The target is an anti-sigma factor antagonist from a Chloroflexota bacterium.

Target sequence: MDSLTSLTTEERPDGLKVVRIHGDLDSMGTQLIQDAFSRAISDRTDTVIVDLSDVKFLSSSGMAMLLVKGKMLRQGGGNLILAGPSERVLDVLRLSGFHELFEIYPSVEEALAALEKRQGKK

Starting minibinder sequence: FNFPAEDLAQPGAGILLLEFADEVENDPEYAEESKREIKRRMKGASEKGRRVLQLLLDIISAVQQ

Predicted complex (target, then binder):
Amino acid sequence: MDSLTSLTTEERPDGLKVVRIHGDLDSMGTQLIQDAFSRAISDRTDTVIVDLSDVKFLSSSGMAMLLVKGKMLRQGGGNLILAGPSERVLDVLRLSGFHELFEIYPSVEEALAALEKRQGKK
Amino acid sequence: FNFPAEDLAQPGAGILLLEFADEVENDPEYAEESKREIKRRMKGASEKGRRVLQLLLDIISAVQQ
């Protein structure tokens, strides 16, 4: 059963957002959500966790979308964090060097825990 | 267009992608020149090379929208 790629956004305190992607980030899936993704990441100072746990396939289109918005956040003082990639998606991210650019956590929960620890020190 | 044609499985690959994204964002003429050259190189590229070149094309597209 194939469903169209979709996106939901949870806004949290202190400029933190969790963007959950559901479905494949292939050419069509990326095209379907790219405007919503851009709207969710409109503030360059935000920290955004992108939940990839429901993404089974990540193409160059999806990687490009993540890279460009991650770059925008990085330049604005924000941060893009990747969470919950499957083994297959993680392999793709590592082969493309994304692990050097973006923090990657096994789950949204672990990403949140790491952020809370950093904010607690401030 | 001056992107190393090596595959992305080496240290620093992510930084090269960021630098390319920044260059094409800040120089539309370079972006168009790069698009033409990438498409030309696609025709003779290996499977690994085509994957890298396609990612670069998609980065240009993502920057321009």

All structures and outcomes here are model predictions, and experiments might show something different.

Q: What does A13H + L17V + A21V + D58Q do to the starting design? In binder helix 1, Ala13's backbone hydrogen-bonds to target Glu100, Leu17 grazes the surface and Ala21 meets target Lys71. In helix 3, Asp58 hydrogen-bonds to target Ser60 and Ser61.

A: The calculation strongly disfavors it. Both valines reach target Leu67, but Gln58 keeps a hydrogen bond only to Ser61. A short carboxylate may suit these serines better, though the other changes could share the blame.

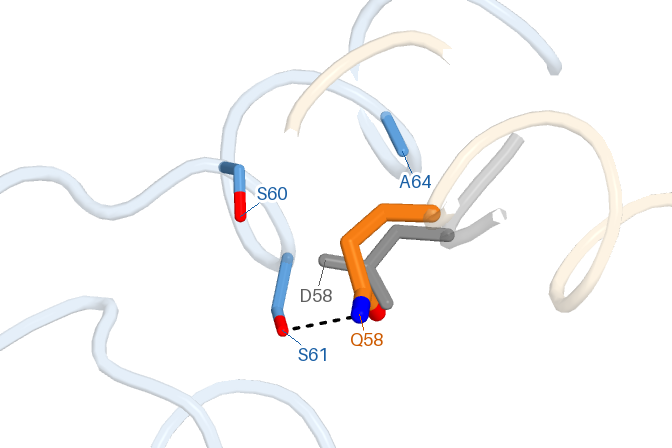
D58Q beside target Ser60 and Ser61, with the old side chain gray, the new one orange and target residues blue. Throughout, dashed lines are the polar contacts of just the one model drawn; the text goes by what most predictions agree on, which may be fewer bonds.

Q: How about D7G + A13S + N26H + G49A? Of these binder residues, only Ala13 steadily contacts the target, through its backbone.

A: This is predicted to be neutral, so the start remains the running best. Ser13 keeps the bond to target Glu100, which needs no particular side chain, and the others stay uninvolved.

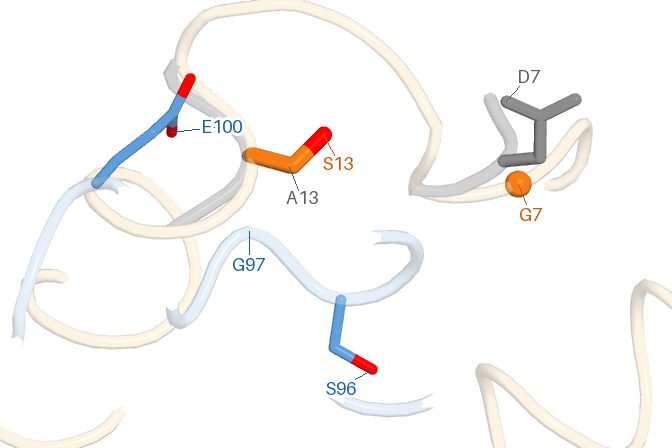
A13S and D7G, with target Ser96, Gly97 and Glu100.

Q: Now take A13L + I15Y + A62V. Besides Ala13, this changes binder Ile15, against target Leu101, and Ala62 in helix 3, against target Ala64 and Val68. What follows?

A: Predicted binding hardly moves, and nothing is kept. Leu13 reaches target Ser96, Tyr15 hydrogen-bonds to target Glu100's backbone, and Val62 adds target Met65. More contacts need not mean a better design.

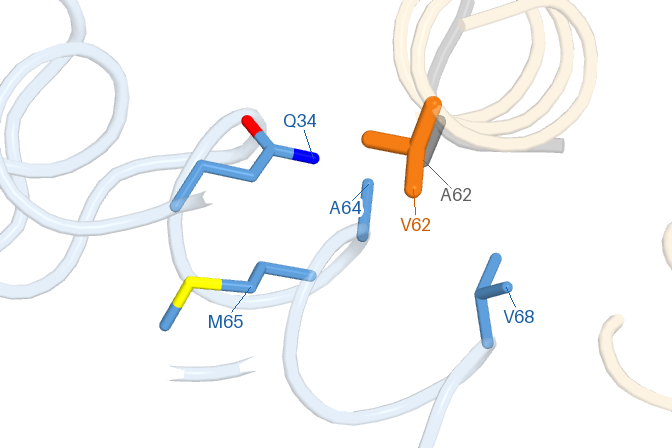
A62V among target Ala64, Met65 and Val68.

Q: What about Q10K + I15R + E23R + A62V? Binder Gln10, in a loop, skims target Glu100, Glu23 has no steady partner, and Ile15 and Ala62 make their nonpolar contacts.

A: Again the calculation shows no real preference. Val62 gains target Met65, while Arg15 only brushes target Leu101, perhaps offsetting it. None of the new positive charges forms a salt bridge with the target.

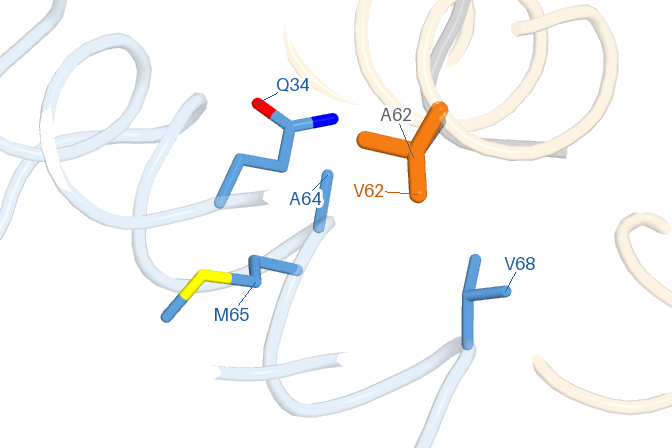
A62V with target Gln34, Ala64, Met65 and Val68.

Q: Consider G12T + D22E + L55Q + A62F. The backbone of binder Gly12, just before helix 1, bonds to target Glu100. Binder Asp22 pairs with target Lys71 and Gln75, Leu55 lies on target Ser60 and Ala64, and Ala62 sits beside it on Ala64 and Val68. How does this fare?

A: It is a much poorer predicted binder. Phe62 reaches target Gln34 and Lys69, but Thr12 loses the backbone bond and Glu22 the salt bridge. Branched threonine may distort the loop, and the longer glutamate may fit poorly despite its charge.

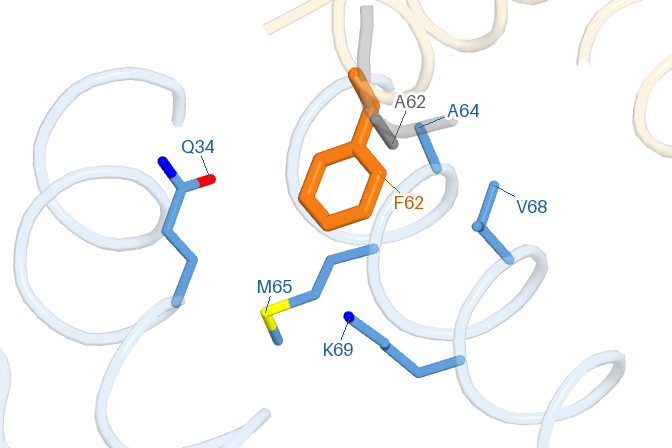
A62F amid target Gln34, Met65, Val68 and Lys69.

Q: What if trial 3 gains a loop change, giving A9G + A13L + I15Y + A62V? Binder Ala9 only grazes target Leu95.

A: This is predicted to bind more tightly and becomes the running best. Gly9 forms a backbone-to-backbone hydrogen bond with Leu95, and the contacts with target Ser96, Glu100 and Met65 return. Only A9G separates this from trial 3, so it makes the difference in this background. Ala9 formed the same bond there, however, so contacts don't explain the gain. Glycine may let the loop adopt that shape with less strain.

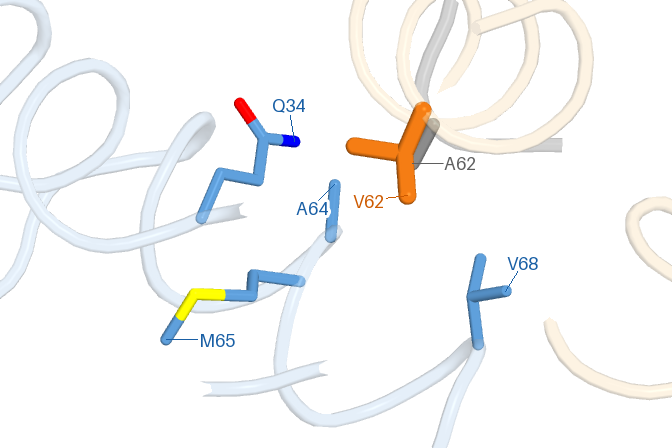
A62V against target Ala64, Met65 and Val68.

Q: From this design, what does L13Q + E25Q + Q54L do? Binder Leu13 rests on target Ser96, Glu25 in helix 1 forms a salt bridge with target Lys71, and Gln54 in helix 3 skims target Ser60.

A: It is expected to hurt. Gln13 trades the Ser96 contact for a backbone bond to target Glu100, and Gln25 offers Lys71 only an uncharged hydrogen bond. Either could be costly, while Leu54 adds little.

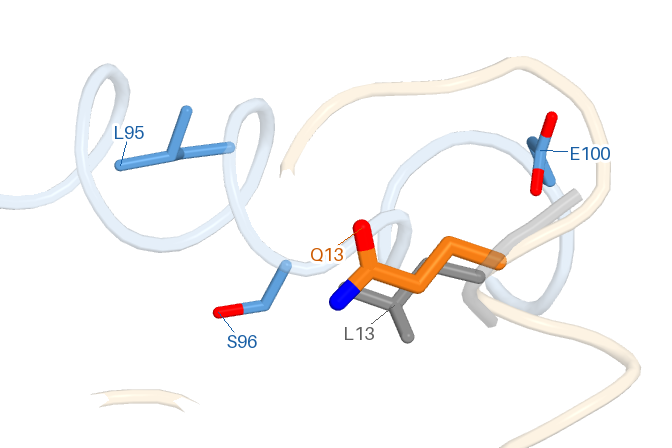
L13Q near target Leu95, Ser96 and Glu100.

Q: And G12A + L13I + L55M + Q65G? Binder Gly12 bonds to target Glu100, Leu13 and Leu55 touch target Ser96 and Ser60 respectively, and terminal Gln65 hydrogen-bonds to target Gln34.

A: Predicted binding is weaker. Met55 spreads onto target Met63 and Ala64, and Ile13 keeps Ser96, but binder positions 9, 12 and 65 lose their hydrogen bonds. Even a methyl group may crowd position 12.

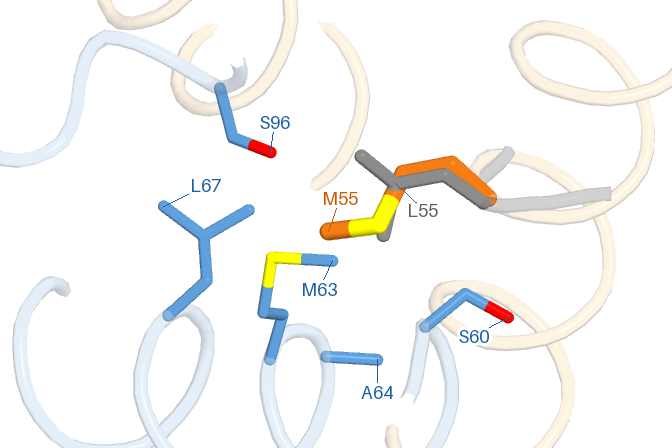
L55M beside target Ser60, Met63 and Ala64.

Q: What happens with G12R + G14K + D58Y + I59V? Both binder glycines bond to target Glu100 through their backbones, Asp58 holds the target's serine pair, and Ile59 in helix 3 covers target Ala64 and Leu67.

A: The change is predicted to be highly deleterious. The model cannot place the binder reliably, so new contacts are unknown. Bulky replacements may obstruct both the glutamate and serine sites.

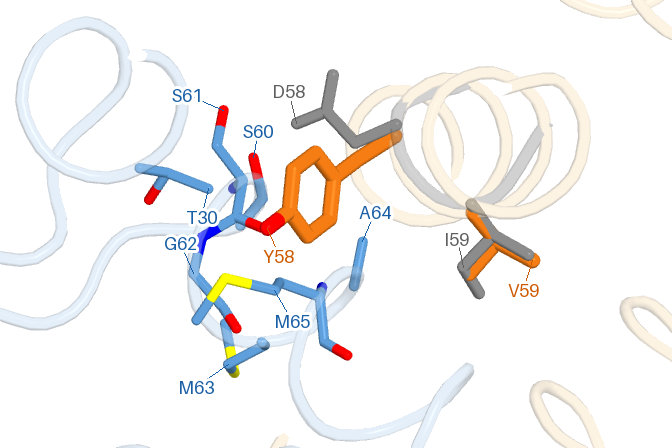
D58Y and I59V laid onto the earlier pose, near target Ser60, Ser61 and Ala64.

Q: How does L8S + L13I + D22A compare? Binder Leu8, in the loop, touches target Leu95, Leu13 touches target Ser96, and Asp22 engages target Lys71 and Gln75.

A: The calculation disfavors it. Ser8 lets go, Ile13 makes only glancing contacts, and Ala22 cannot form Asp22's polar bonds. Binder Gly9's bond to Leu95 also disappears, suggesting a less settled loop.

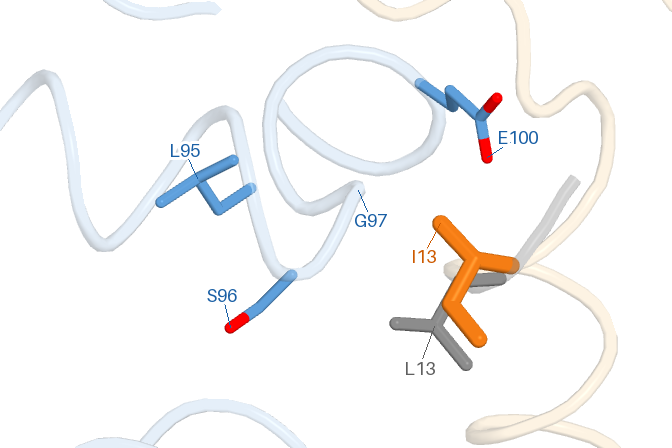
L13I alongside target Leu95, Ser96 and Gly97.

Q: Suppose the change is G14H + D22H + V62N. Binder Gly14 bonds to target Glu100, Asp22 pairs with target Lys71, and Val62 covers target Ala64, Met65 and Val68. What then?

A: Far weaker binding is predicted. Asn62 hydrogen-bonds to target Gln34 and Lys69, but His22 forms no salt bridge. His14 presses against Glu100 while binder positions 12, 14 and 15 lose their bonds to it, probably because the ring holds the backbone away.

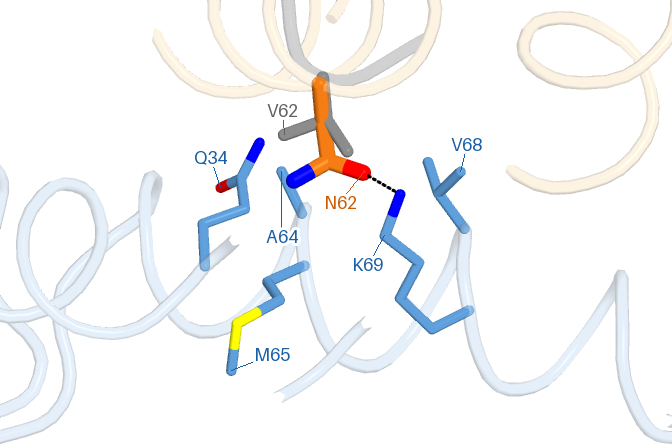
V62N with target Gln34, Met65, Val68 and Lys69.

Q: Where does G14Y + D58E + Q65S land? Binder Gly14 bonds to target Glu100, Asp58 to target Ser60 and Ser61, and Gln65 to target Gln34.

A: This is expected to hurt badly. Ser65 keeps its bond, but Tyr14 appears to disrupt the Glu100 bonds as histidine did. Glu58, like glutamine earlier, bonds only to Ser61, suggesting that length matters even when charge is preserved.

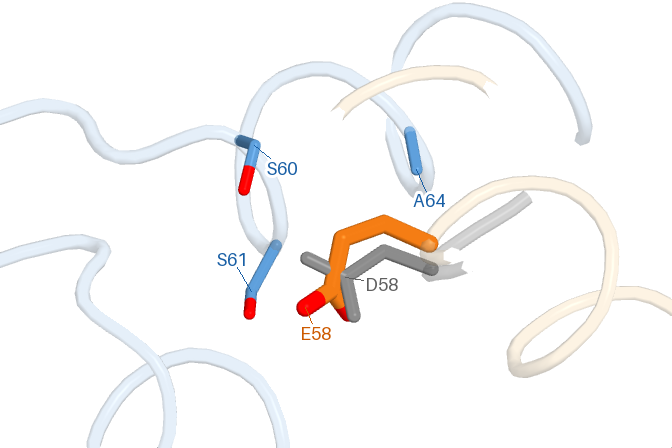
D58E next to target Ser60 and Ser61.

Q: What of L17K + A21V + D22L + I59K? Binder Leu17 grazes target Leu67, Ala21 and Asp22 meet target Lys71, and Ile59 lies on target Ala64 and Leu67.

A: It is strongly disfavored by the calculation, which finds no dependable arrangement for the complex. Plausibly, lysines are unwelcome beside nonpolar Leu67, and leucine deprives Lys71 of a polar partner.

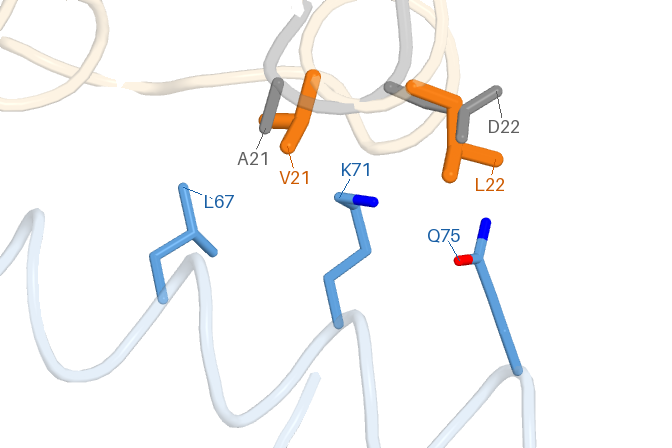
D22L and A21V superimposed on the earlier pose, with target Leu67, Lys71 and Gln75.

Q: Take L13E + Q54M + D58I. Binder Leu13 contacts target Ser96, Gln54 skims target Ser60, and Asp58 bonds to Ser60 and Ser61. What is the effect?

A: The variant is a far poorer predicted binder, and its placement is uncertain. Isoleucine's side chain cannot hydrogen-bond to the serines, and Glu13 might repel target Glu100, but neither explanation is tested alone.

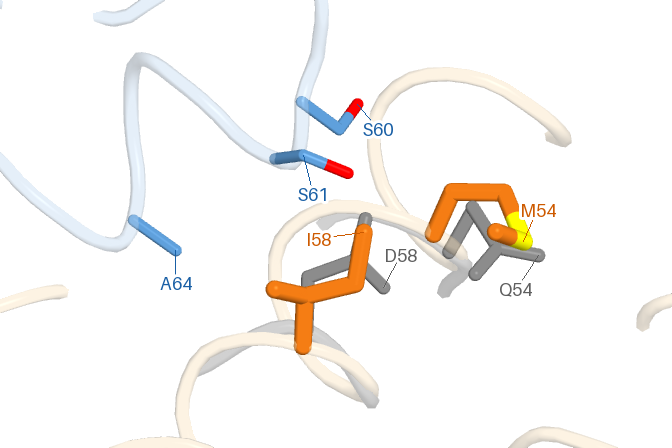
D58I and Q54M near target Ser60, Ser61 and Ala64.

Q: How does L8P + L13Q + E25Q + Q54E perform? Binder Leu8, Leu13, Glu25 and Gln54 meet target Leu95, Ser96, Lys71 and, faintly, Ser60, in that order.

A: It is predicted to be deleterious. Pro8 still touches Leu95, and Glu54 remains peripheral. As in trial 7, the Ser96 contact at position 13 and the salt bridge at 25 vanish together, implicating the shared changes without separating them.

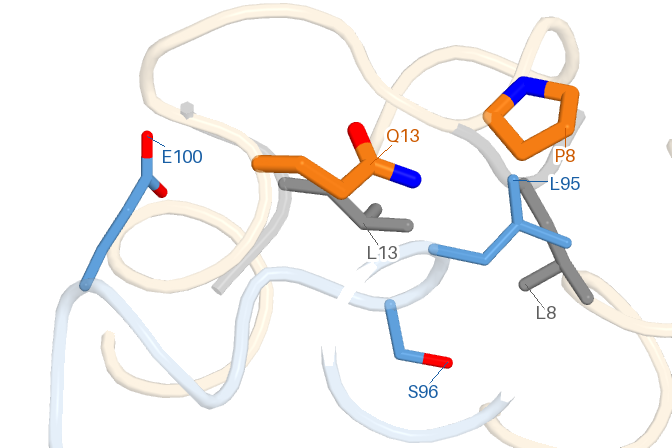
L13Q and L8P beside target Leu95, Ser96 and Glu100.

Q: What does L8M + G12T + G14M bring? Binder Leu8 leans on target Leu95, and both glycines present their backbones to target Glu100.

A: Predicted binding falls sharply. Met14 reaches target Gly97, Phe98 and Leu101, but Met8 loosens, and binder positions 12, 14 and 15 lose their Glu100 bonds. Added nonpolar contact seems a poor substitute for close backbone approach.

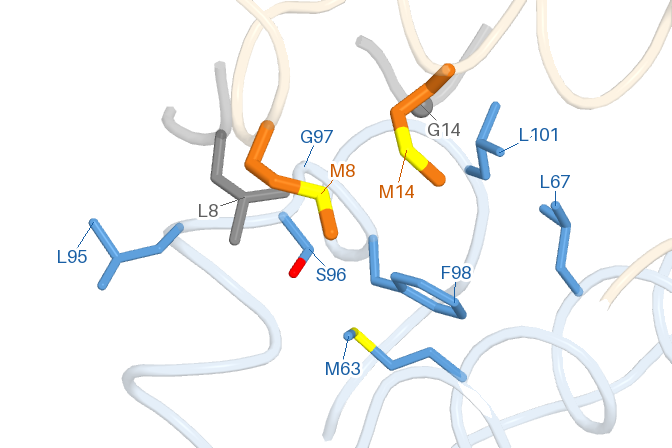
G14M and L8M with target Leu95, Gly97, Phe98 and Leu101.

Q: And G12L + A21Y + I59S? Binder Gly12 bonds to target Glu100, Ala21 sits against target Lys71, and Ile59 covers target Ala64 and Leu67.

A: The calculation heavily disfavors this and yields no trustworthy binding position. Leucine and tyrosine may crowd places that held small residues, while serine would leave a nonpolar patch poorly covered.

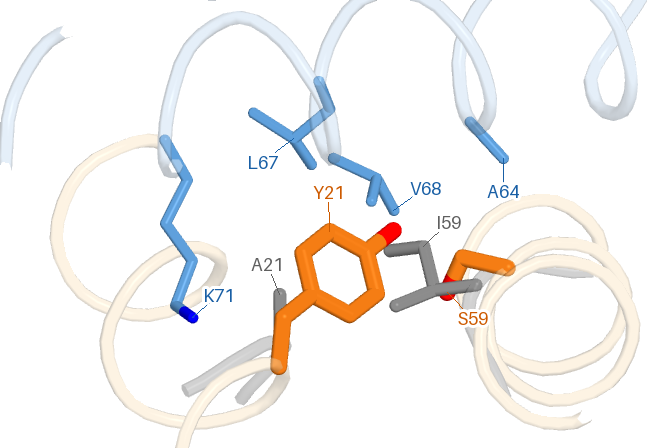
A21Y and I59S near target Ala64, Leu67 and Lys71.

Q: What comes of L13F + L18R + D22N + L55I? Binder Leu18, in helix 1, touches target Lys71, Arg74 and Leu101. Leu13 meets target Ser96, Asp22 pairs with Lys71, and Leu55 meets target Ser60.

A: The predicted effect is neutral, and the running best stands. Phe13 keeps Ser96, and Ile55 shifts to target Met63. Arg18 retains Lys71 and Leu101, though its charge lies near Arg74, and Asn22 hydrogen-bonds to Lys71. Losing this salt bridge thus seems tolerable here, although other changes may compensate.

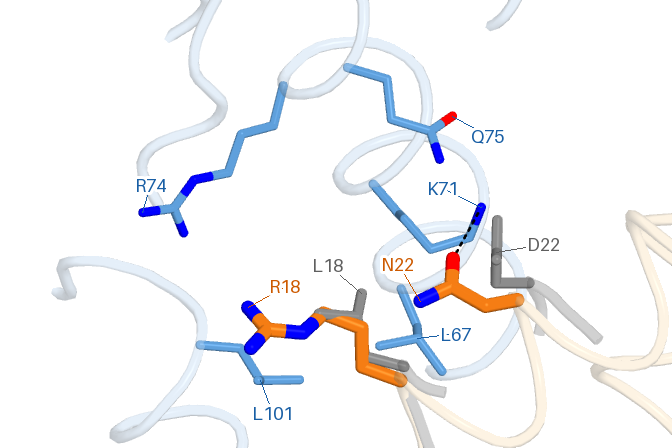
L18R and D22N facing target Lys71, Arg74, Gln75 and Leu101.

Q: How about D7K + L57W + V63L? Binder Asp7, in the loop, and Leu57, in helix 3, have no steady target contact, while Val63 touches target Val68.

A: This is predicted to be beneficial and becomes the running best. Leu63 stays on Val68, and Lys7 and Trp57 remain without partners. Binder Leu55 gains target Met63 while Val62 loses target Met65. Leucine might fit better or stabilize the helix, but the contacts don't clearly explain the gain.

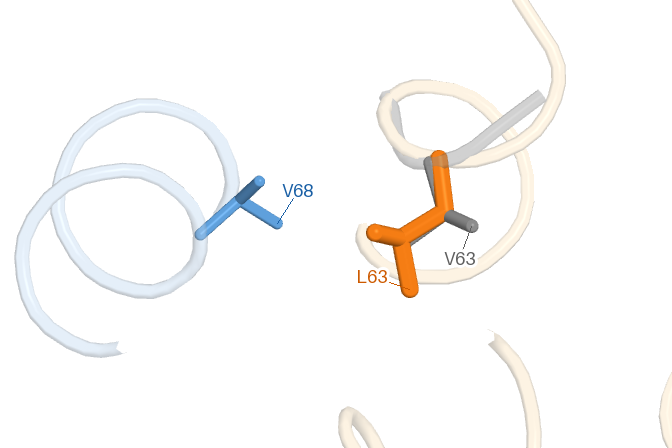
V63L against target Val68.

The overall best comes from trial 19 and carries D7K + A9G + A13L + I15Y + L57W + A62V + V63L. It is a better predicted binder than the start, with a confidently modelled interface.

Final sequence: FNFPAEKLGQPGLGYLLLEFADEVENDPEYAEESKREIKRRMKGASEKGRRVLQLLWDIISVLQQ

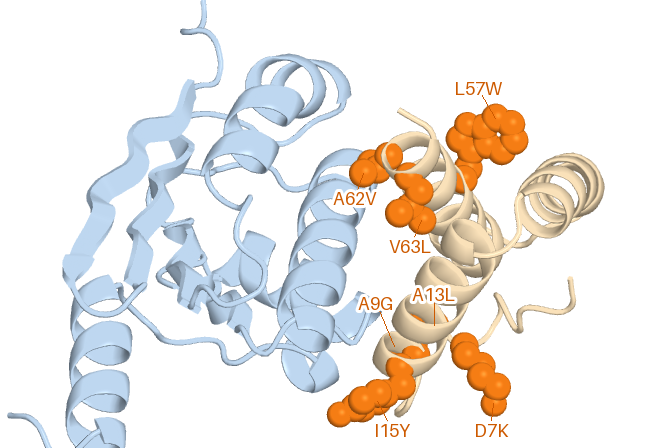
The final complex, with the target pale blue, the binder pale orange and side chains that differ from the start as orange spheres.

The predictions favor a binder whose backbone comes close to target Leu95 and Glu100, with glycine at binder positions 9, 12 and 14. Around these, they favor nonpolar residues at 8 and 13, against target Leu95 and Ser96, and accommodate tyrosine at 15, against Glu100 and Leu101. Along binder helix 1, Leu18, a small Ala21 and the acidic Asp22 and Glu25 surround target Lys71, although arginine at 18 and asparagine at 22 are tolerated in one combination.

In binder helix 3, the predictions favor a short aspartate at 58 for target Ser60 and Ser61, with aliphatic side chains at 55, 59, 62 and 63 over target Met63, Ala64, Leu67 and Val68. Binder Gln65 adds a hydrogen bond to target Gln34.

They argue against adding side chains at 12 or 14, replacing Asp58, and putting polar residues at 59 or 62. Each of these comes bundled with other changes, so the warnings are firmest where the pattern recurs, at 12, 14 and 58.